Refining a minibinder against a PadR domain protein

A tyrosine near the end of the target's chain offered a binder both an aromatic ring to lean on and a hydroxyl for hydrogen bonding. The target was a bacterial protein containing the N-terminal domain of the transcription regulator PadR. Nothing here was measured; every structure and outcome was computed.

Target sequence: MSPQLKKGFLEYCILAVLKRGDSYGYQIIKDLAAVIAMPESTLYPILKRLEKQGKVTCHNELADGRNRKYYHLTATGQADVADFLQEQTEVERIYQFIREAMEHA

Starting binder, 91 residues: SRLARLRAAYNSDLRTVDMTDRLIKASDSKDERAILYQVALPGLFSALLSLAKMIEETNSPAVRKLAIKQRGQATKAFYETMDRAEADENQ

The predicted pose of the binder on its target:
């Protein structure tokens, strides 16, 4: 398992949101809220780390009269999402093994 | 029905995550625990997805109210599991 996978399920959720298109912090929180509440205190350190790692970039853009910091998924970030999804195959085999044991116990 | 299938999927994920947590607690291997945490977190997220679909799709106020409560419980479990994984990694 890569070190990124250990840190990073929420990171990959955020990258997946950005794969759909550029977004800003409040919108990322709103997009995830139907599934999982993500506090700003959780989101923004992750975004800062992703930016430092070159997986996202940011820029300011005026939208609806508001100056918002938009995040963009880079080619490096897209490659990491693909690698994460490939690594999830092994994780899924382990999970299914455990599930099957519980369902037949 | 589709709601019955979502409920069954949620229950199956919770049982599987519960066993994964028990395996973590029993493990003497840091590397094994790290793998099991990475199994547990997607399992909790899968349960949350099932709840989100129930909340969106049900016409029953009782089903929606229960699923919203369960979403809060599973969200708490997700972040607690993530915190334990991080603390374990830092030892």
């Amino acid at each position: 398992m890569s070190p990124q996978l250990k840190k990073g399920f929420l990171e990959y959720c955020i990258l997946a949101v950005l794969k759909r298109g550029d977004s800003y912090g409040y919108q990322i929180i709103k997009d995830l809220a139907a599934v999982i509440a993500m506090p700003e205190s959780t989101l923004y350190p992750i975004l800062k780390r992703l930016e430092k790692q070159g997986k996202v970039t940011c820029h300011n853009e005026l939208a609806d009269g508001r100056n918002r910091k938009y995040y963009h998924l880079t080619a490096t970030g897209q490659a990491d999402v693909a690698d994460f999804l490939q690594e999830q195959t092994e994780v899924e085999r382990i999970y299914q093994f455990i599930r099957e044991a519980m369902e037949h116990a | 029905s589709r709601l019955a299938r979502l409920r069954a999927a949620y229950n199956s994920d919770l049982r599987t995550v519960d066993m994964t947590d028990r395996l973590i607690k029993a493990s003497d291997s840091k590397d094994e625990r790290a793998i099991l945490y990475q199994v547990a977190l997607p399992g909790l997220f899968s349960a949350l997805l099932s709840l989100a679909k129930m909340i969106e799709e049900t016409n029953s106020p009782a089903v929606r109210k229960l699923a919203i409560k369960q979403r809060g419980q599973a969200t708490k479990a997700f972040y607690e599991t993530m915190d334990r994984a991080e603390a374990d990694e830092n030892q």

The binder's first two helices met the helix carrying that tyrosine, Tyr95, while its second and third covered the target's Phe9, Leu10, Val35 and Ile36. Each candidate was made from the current lead, initially the starting binder, and compared with it.

The first candidate had threonine in place of Val39, a second-helix residue nestled against the target's Val91, Ile94 and Tyr95. Predicted affinity decreased sharply. No reliable pose emerged; threonine has valine's shape, so the likely problem was a hydroxyl in greasy surroundings.

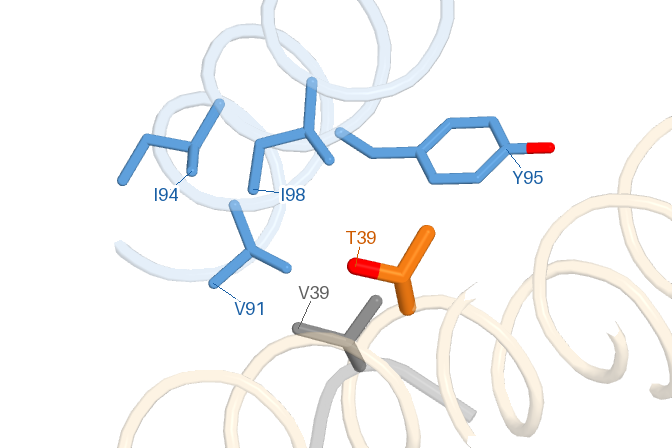
Threonine (orange) in place of Val39 (gray), with the target's Val91, Ile94, Tyr95 and Ile98 in blue. Each close-up shows one of several predicted models, with close polar atoms joined by dashes; a bond that most other predictions lack is treated as absent in the text.

On the third helix came serine in place of Thr75, which grazed target residues Val35 to Ala37, and glutamine in place of Met82, which rested on the target's Leu10. The pair was predicted to be very harmful. Ser75 no longer reached Ala37, while Gln82 still met Leu10. Either swap may have removed useful nonpolar surface.

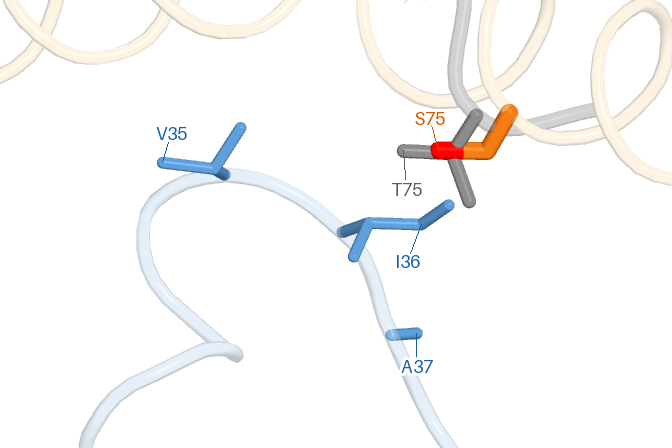
Serine in place of Thr75, beside the target's Val35, Ile36 and Ala37.

Isoleucine went in place of Ala52, which sat on the second helix against the target's Val35. This was expected to hurt badly. The binder could not be placed with confidence, perhaps because the space was too tight.

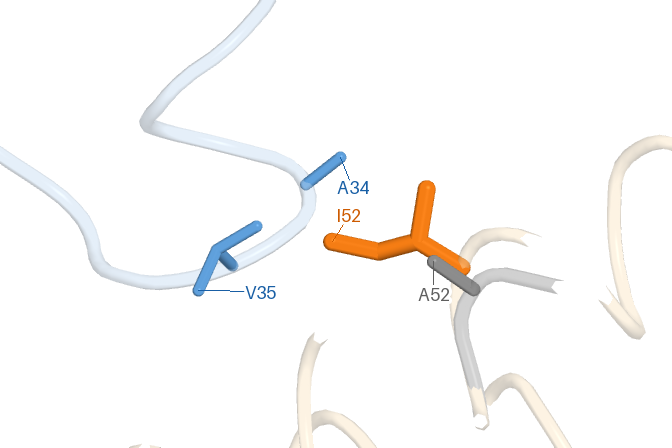
Isoleucine in place of Ala52, near the target's Ala34 and Val35.

One turn back, lysine was put in place of Leu48, which covered the target's Val35 and Ile36. Predicted affinity decreased greatly. The pose became uncertain, plausibly because burying a charge against hydrocarbon is costly.

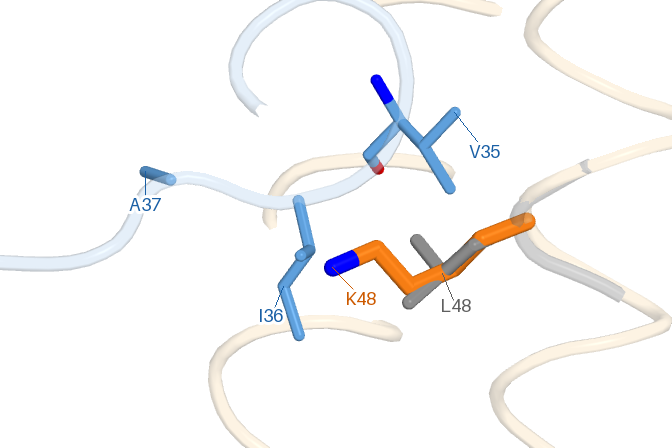
Lysine in place of Leu48, overlaid on the earlier design's pose, with the target's Val35, Ile36 and Ala37.

Another candidate carried isoleucine in place of Thr20, a first-helix residue brushing the target's Ile98, and aspartate in place of Glu89, a third-helix residue just reaching the target's Lys6. Predicted affinity increased, and this became the current lead. Ile20 settled against the target's Tyr95 and Ile98, while Asp89 had no lasting contact. Added hydrophobic packing seemed the likelier cause, though neither swap was tried alone.

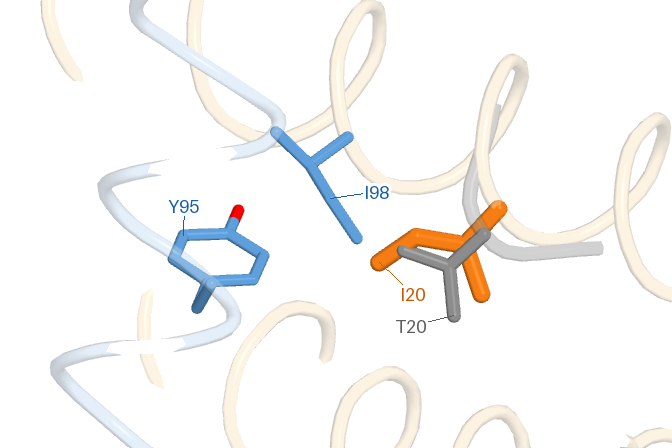
Isoleucine in place of Thr20, with the target's Tyr95 and Ile98.

Proline was tried in place of Asp13, a first-helix residue that hydrogen-bonded to the target's Tyr95 and formed a salt bridge with the target's Arg99. The swap was predicted to be severely harmful. No dependable complex was modelled. Proline lacks the carboxylate and tends to distort helices, and either could have been responsible.

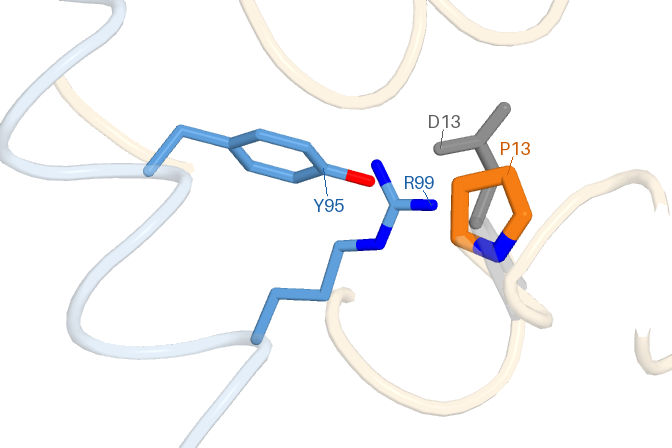
Proline in place of Asp13, with the target's Tyr95 and Arg99.

Next came leucine in place of Phe45, which reached from the second helix to the target's Phe9, Cys13 and Val35. Predicted affinity decreased steeply. Leu45 only skimmed Val35, and although the binder's Leu41 picked up Phe9, its Ala52 lost Val35 and its Arg71 lost a hydrogen bond to the target's Ala34 backbone. The ring probably helped seat this whole region.

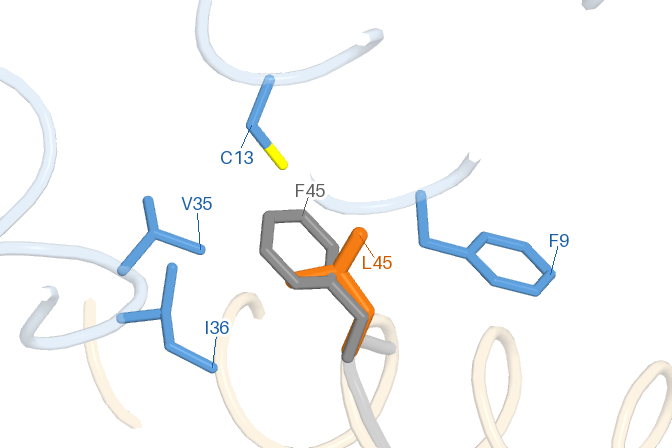
Leucine in place of Phe45, among the target's Phe9, Cys13, Val35 and Ile36.

Phenylalanine went in place of Pro42, a second-helix residue against the target's Phe9. It was predicted to be helpful and joined the current lead. The ring lay instead against the target's Val91, Glu92 and Tyr95, and the binder gained contacts elsewhere with the target's Met1, Lys6 and Ala33. Burying more surface probably contributed, as might removing a proline from a helix.

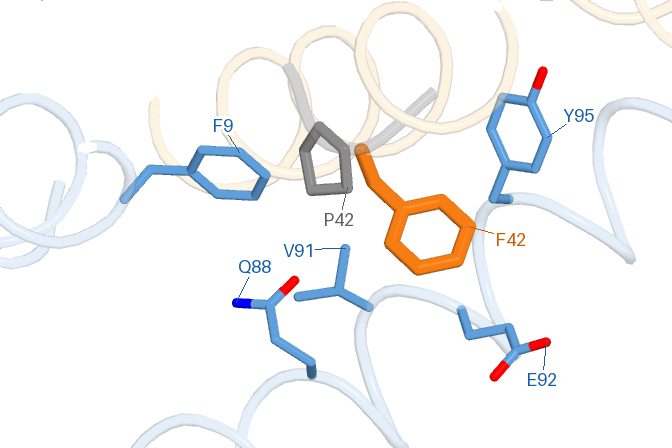
Phenylalanine in place of Pro42, with the target's Phe9, Val91, Glu92 and Tyr95.

Glutamate went in place of Gln70, a third-helix residue with no regular partner on the target. Predicted affinity was essentially unchanged, and the current lead stayed. Glu70 found no partner either, which may explain the tolerance, although the binder's Glu86 lost its salt bridge with the target's Lys6.

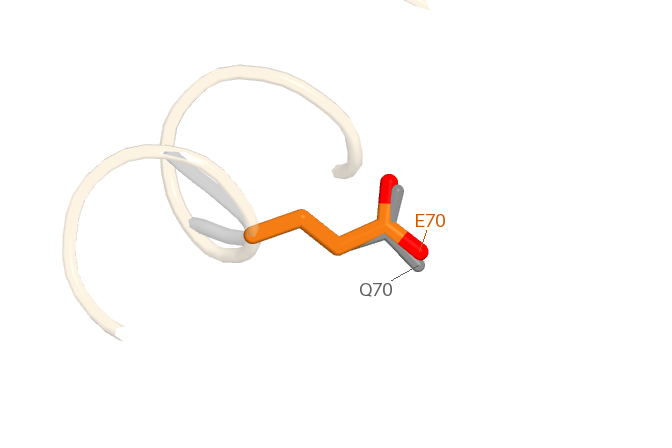
Glutamate in place of Gln70, with no target residue near enough to draw.

Valine was put in place of the binder's Ala34, which touched the target's Met1 from the second helix. This was predicted to be harmless but was not kept. Val34 made no stable contact, and the binder's Glu86 again parted from the target's Lys6, suggesting that these contacts counted for little.

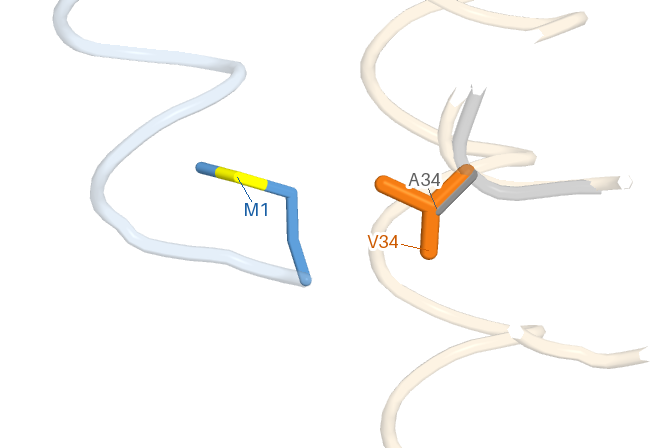
Valine in place of the binder's Ala34, near the target's Met1.

One candidate had glycine in place of both Ser12, on the first helix and just within reach of the target's Arg99 and Glu103, and Ala85, on the third against the target's Met1. The pair was expected neither to help nor to hurt and was set aside. Gly12 grazed Arg99 and Gly85 the target's Leu5; both positions were probably peripheral.

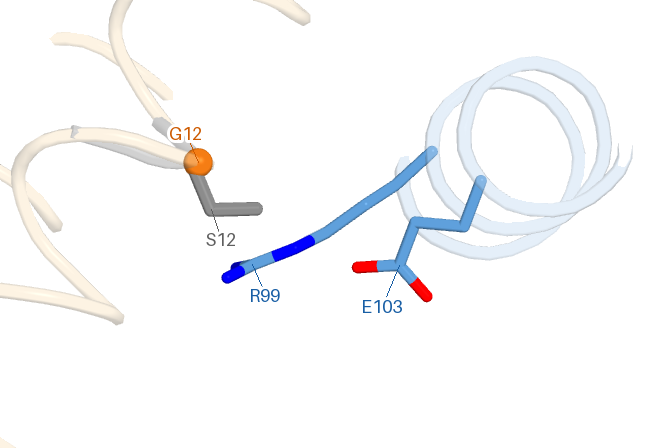
Glycine in place of Ser12, with the target's Arg99 and Glu103.

Histidine in place of Ile20, which leaned on the target's Tyr95 and Ile98, was combined with leucine in place of Phe45, partner of the target's Phe9, Cys13 and Val35. A large decrease in predicted affinity followed, with no trustworthy pose. Leu45 alone could have accounted for this, leaving histidine's effect unknown.

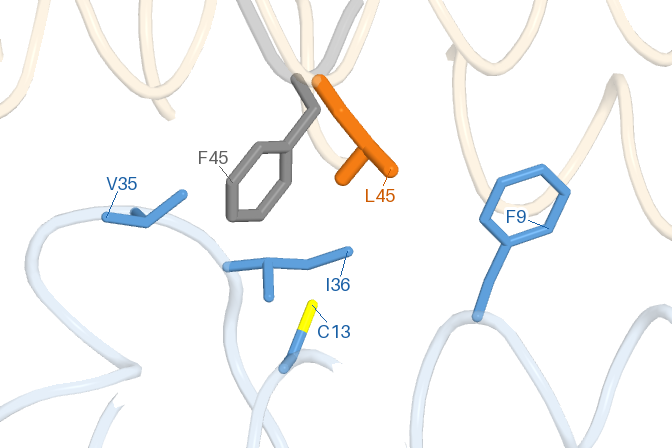
Leucine in place of Phe45, beside the target's Phe9, Cys13, Val35 and Ile36.

Then came tyrosine in place of Leu23, a first-helix residue lightly touching the target's Ile98, and leucine in place of Val39, set against the target's Val91, Ile94 and Tyr95. Together they were expected to hurt. Leu39 kept valine's partners, Tyr23 held none, and the binder's Ile20 lost Ile98. Extra bulk at either position may have shifted the fit.

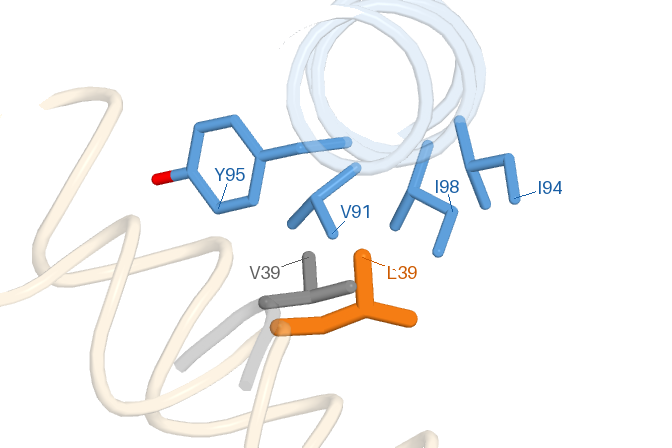
Leucine in place of Val39, with the target's Val91, Ile94, Tyr95 and Ile98.

Glutamate in place of Phe42, which covered the target's Val91, Glu92 and Tyr95, was paired with aspartate in place of Glu86, the third-helix salt-bridge partner of the target's Lys6. Predicted affinity decreased sharply. Asp86 kept the bridge, whereas Glu42 lost Tyr95 and brought a like charge close to Glu92, making it the likelier cause, though it was not tried alone.

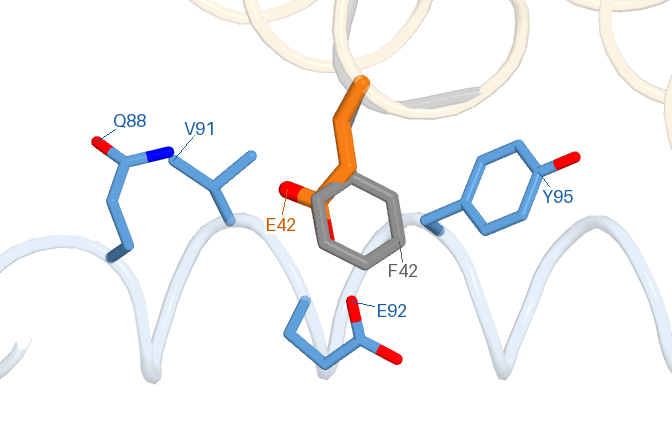
Glutamate in place of Phe42, with the target's Gln88, Val91, Glu92 and Tyr95.

Isoleucine went in place of Arg15, which salt-bridged from the first helix to the target's Glu103, and leucine in place of Gln38, which met the target's Leu5 from the second. The pair was expected to hurt. Ile15 rested on the target's Met102, while Leu38 only brushed the target's Met1 and Val91. Polar links to the target's Ala33 and Lys6 also disappeared, and the new packing apparently did not repay these losses.

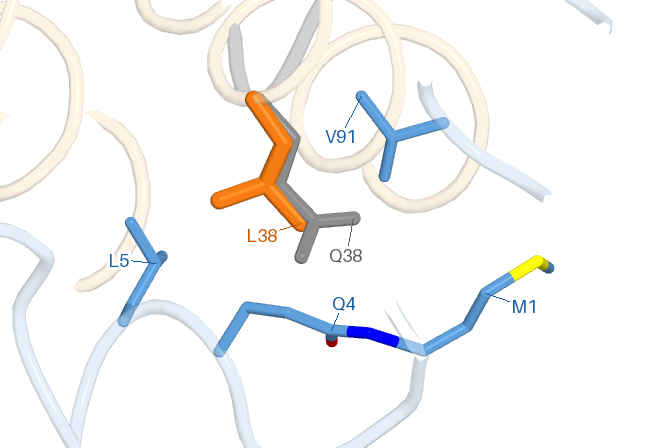
Leucine in place of Gln38, near the target's Met1, Gln4, Leu5 and Val91.

A third-helix candidate had lysine in place of Met82, which lay across the target's Lys6 and Leu10, and leucine in place of Glu86, which salt-bridged Lys6. This was predicted to be harmful. Lys82 kept only Leu10, and Leu86 scarcely reached the target's Leu5. Since the bridge had seemed dispensable before, a positive charge near Lys6 was a plausible, though unproven, cause.

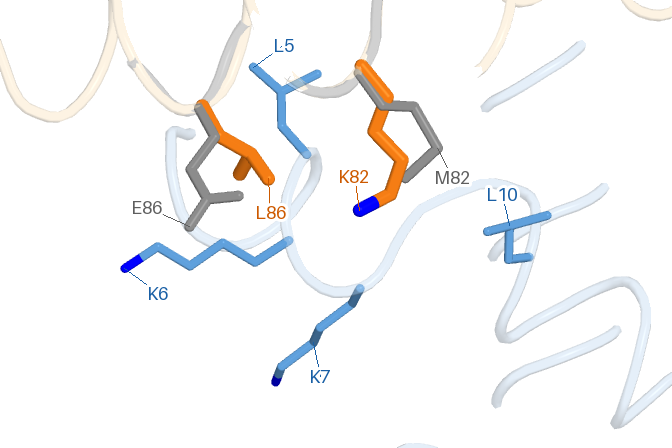
Lysine in place of Met82 and leucine in place of Glu86, with the target's Leu5, Lys6, Lys7 and Leu10.

The best design carried Ile20, Phe42 and Asp89, and its predicted affinity was far above the starting binder's, with a confidently modelled interface.

Final sequence: SRLARLRAAYNSDLRTVDMIDRLIKASDSKDERAILYQVALFGLFSALLSLAKMIEETNSPAVRKLAIKQRGQATKAFYETMDRAEADDNQ

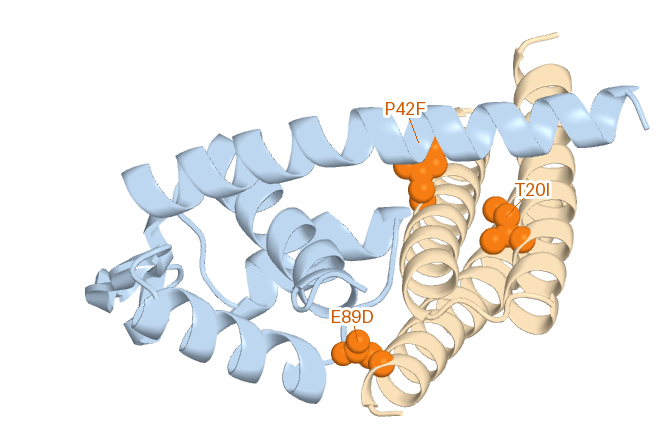
The final complex, with the target pale blue, the binder pale orange and the changed side chains as orange spheres.

The predictions favored a binder covering two hydrophobic patches. Around the target's Val91, Tyr95 and Ile98, they favored valine at binder position 39, an aromatic ring at 42 and probably isoleucine at 20, flanked by Asp13 and Arg15 pairing with the target's Arg99 and Glu103. Around the target's Phe9, Leu10, Val35 and Ile36, they favored phenylalanine at binder position 45, a nonpolar residue at 48, a small one at 52 and probably methionine at 82. The binder's Phe78 and Tyr79 also covered this patch but were never varied. The predictions argued against burying polar or charged groups in either patch, negative charge beside the target's Glu92, extra bulk at snug positions and proline at binder position 13.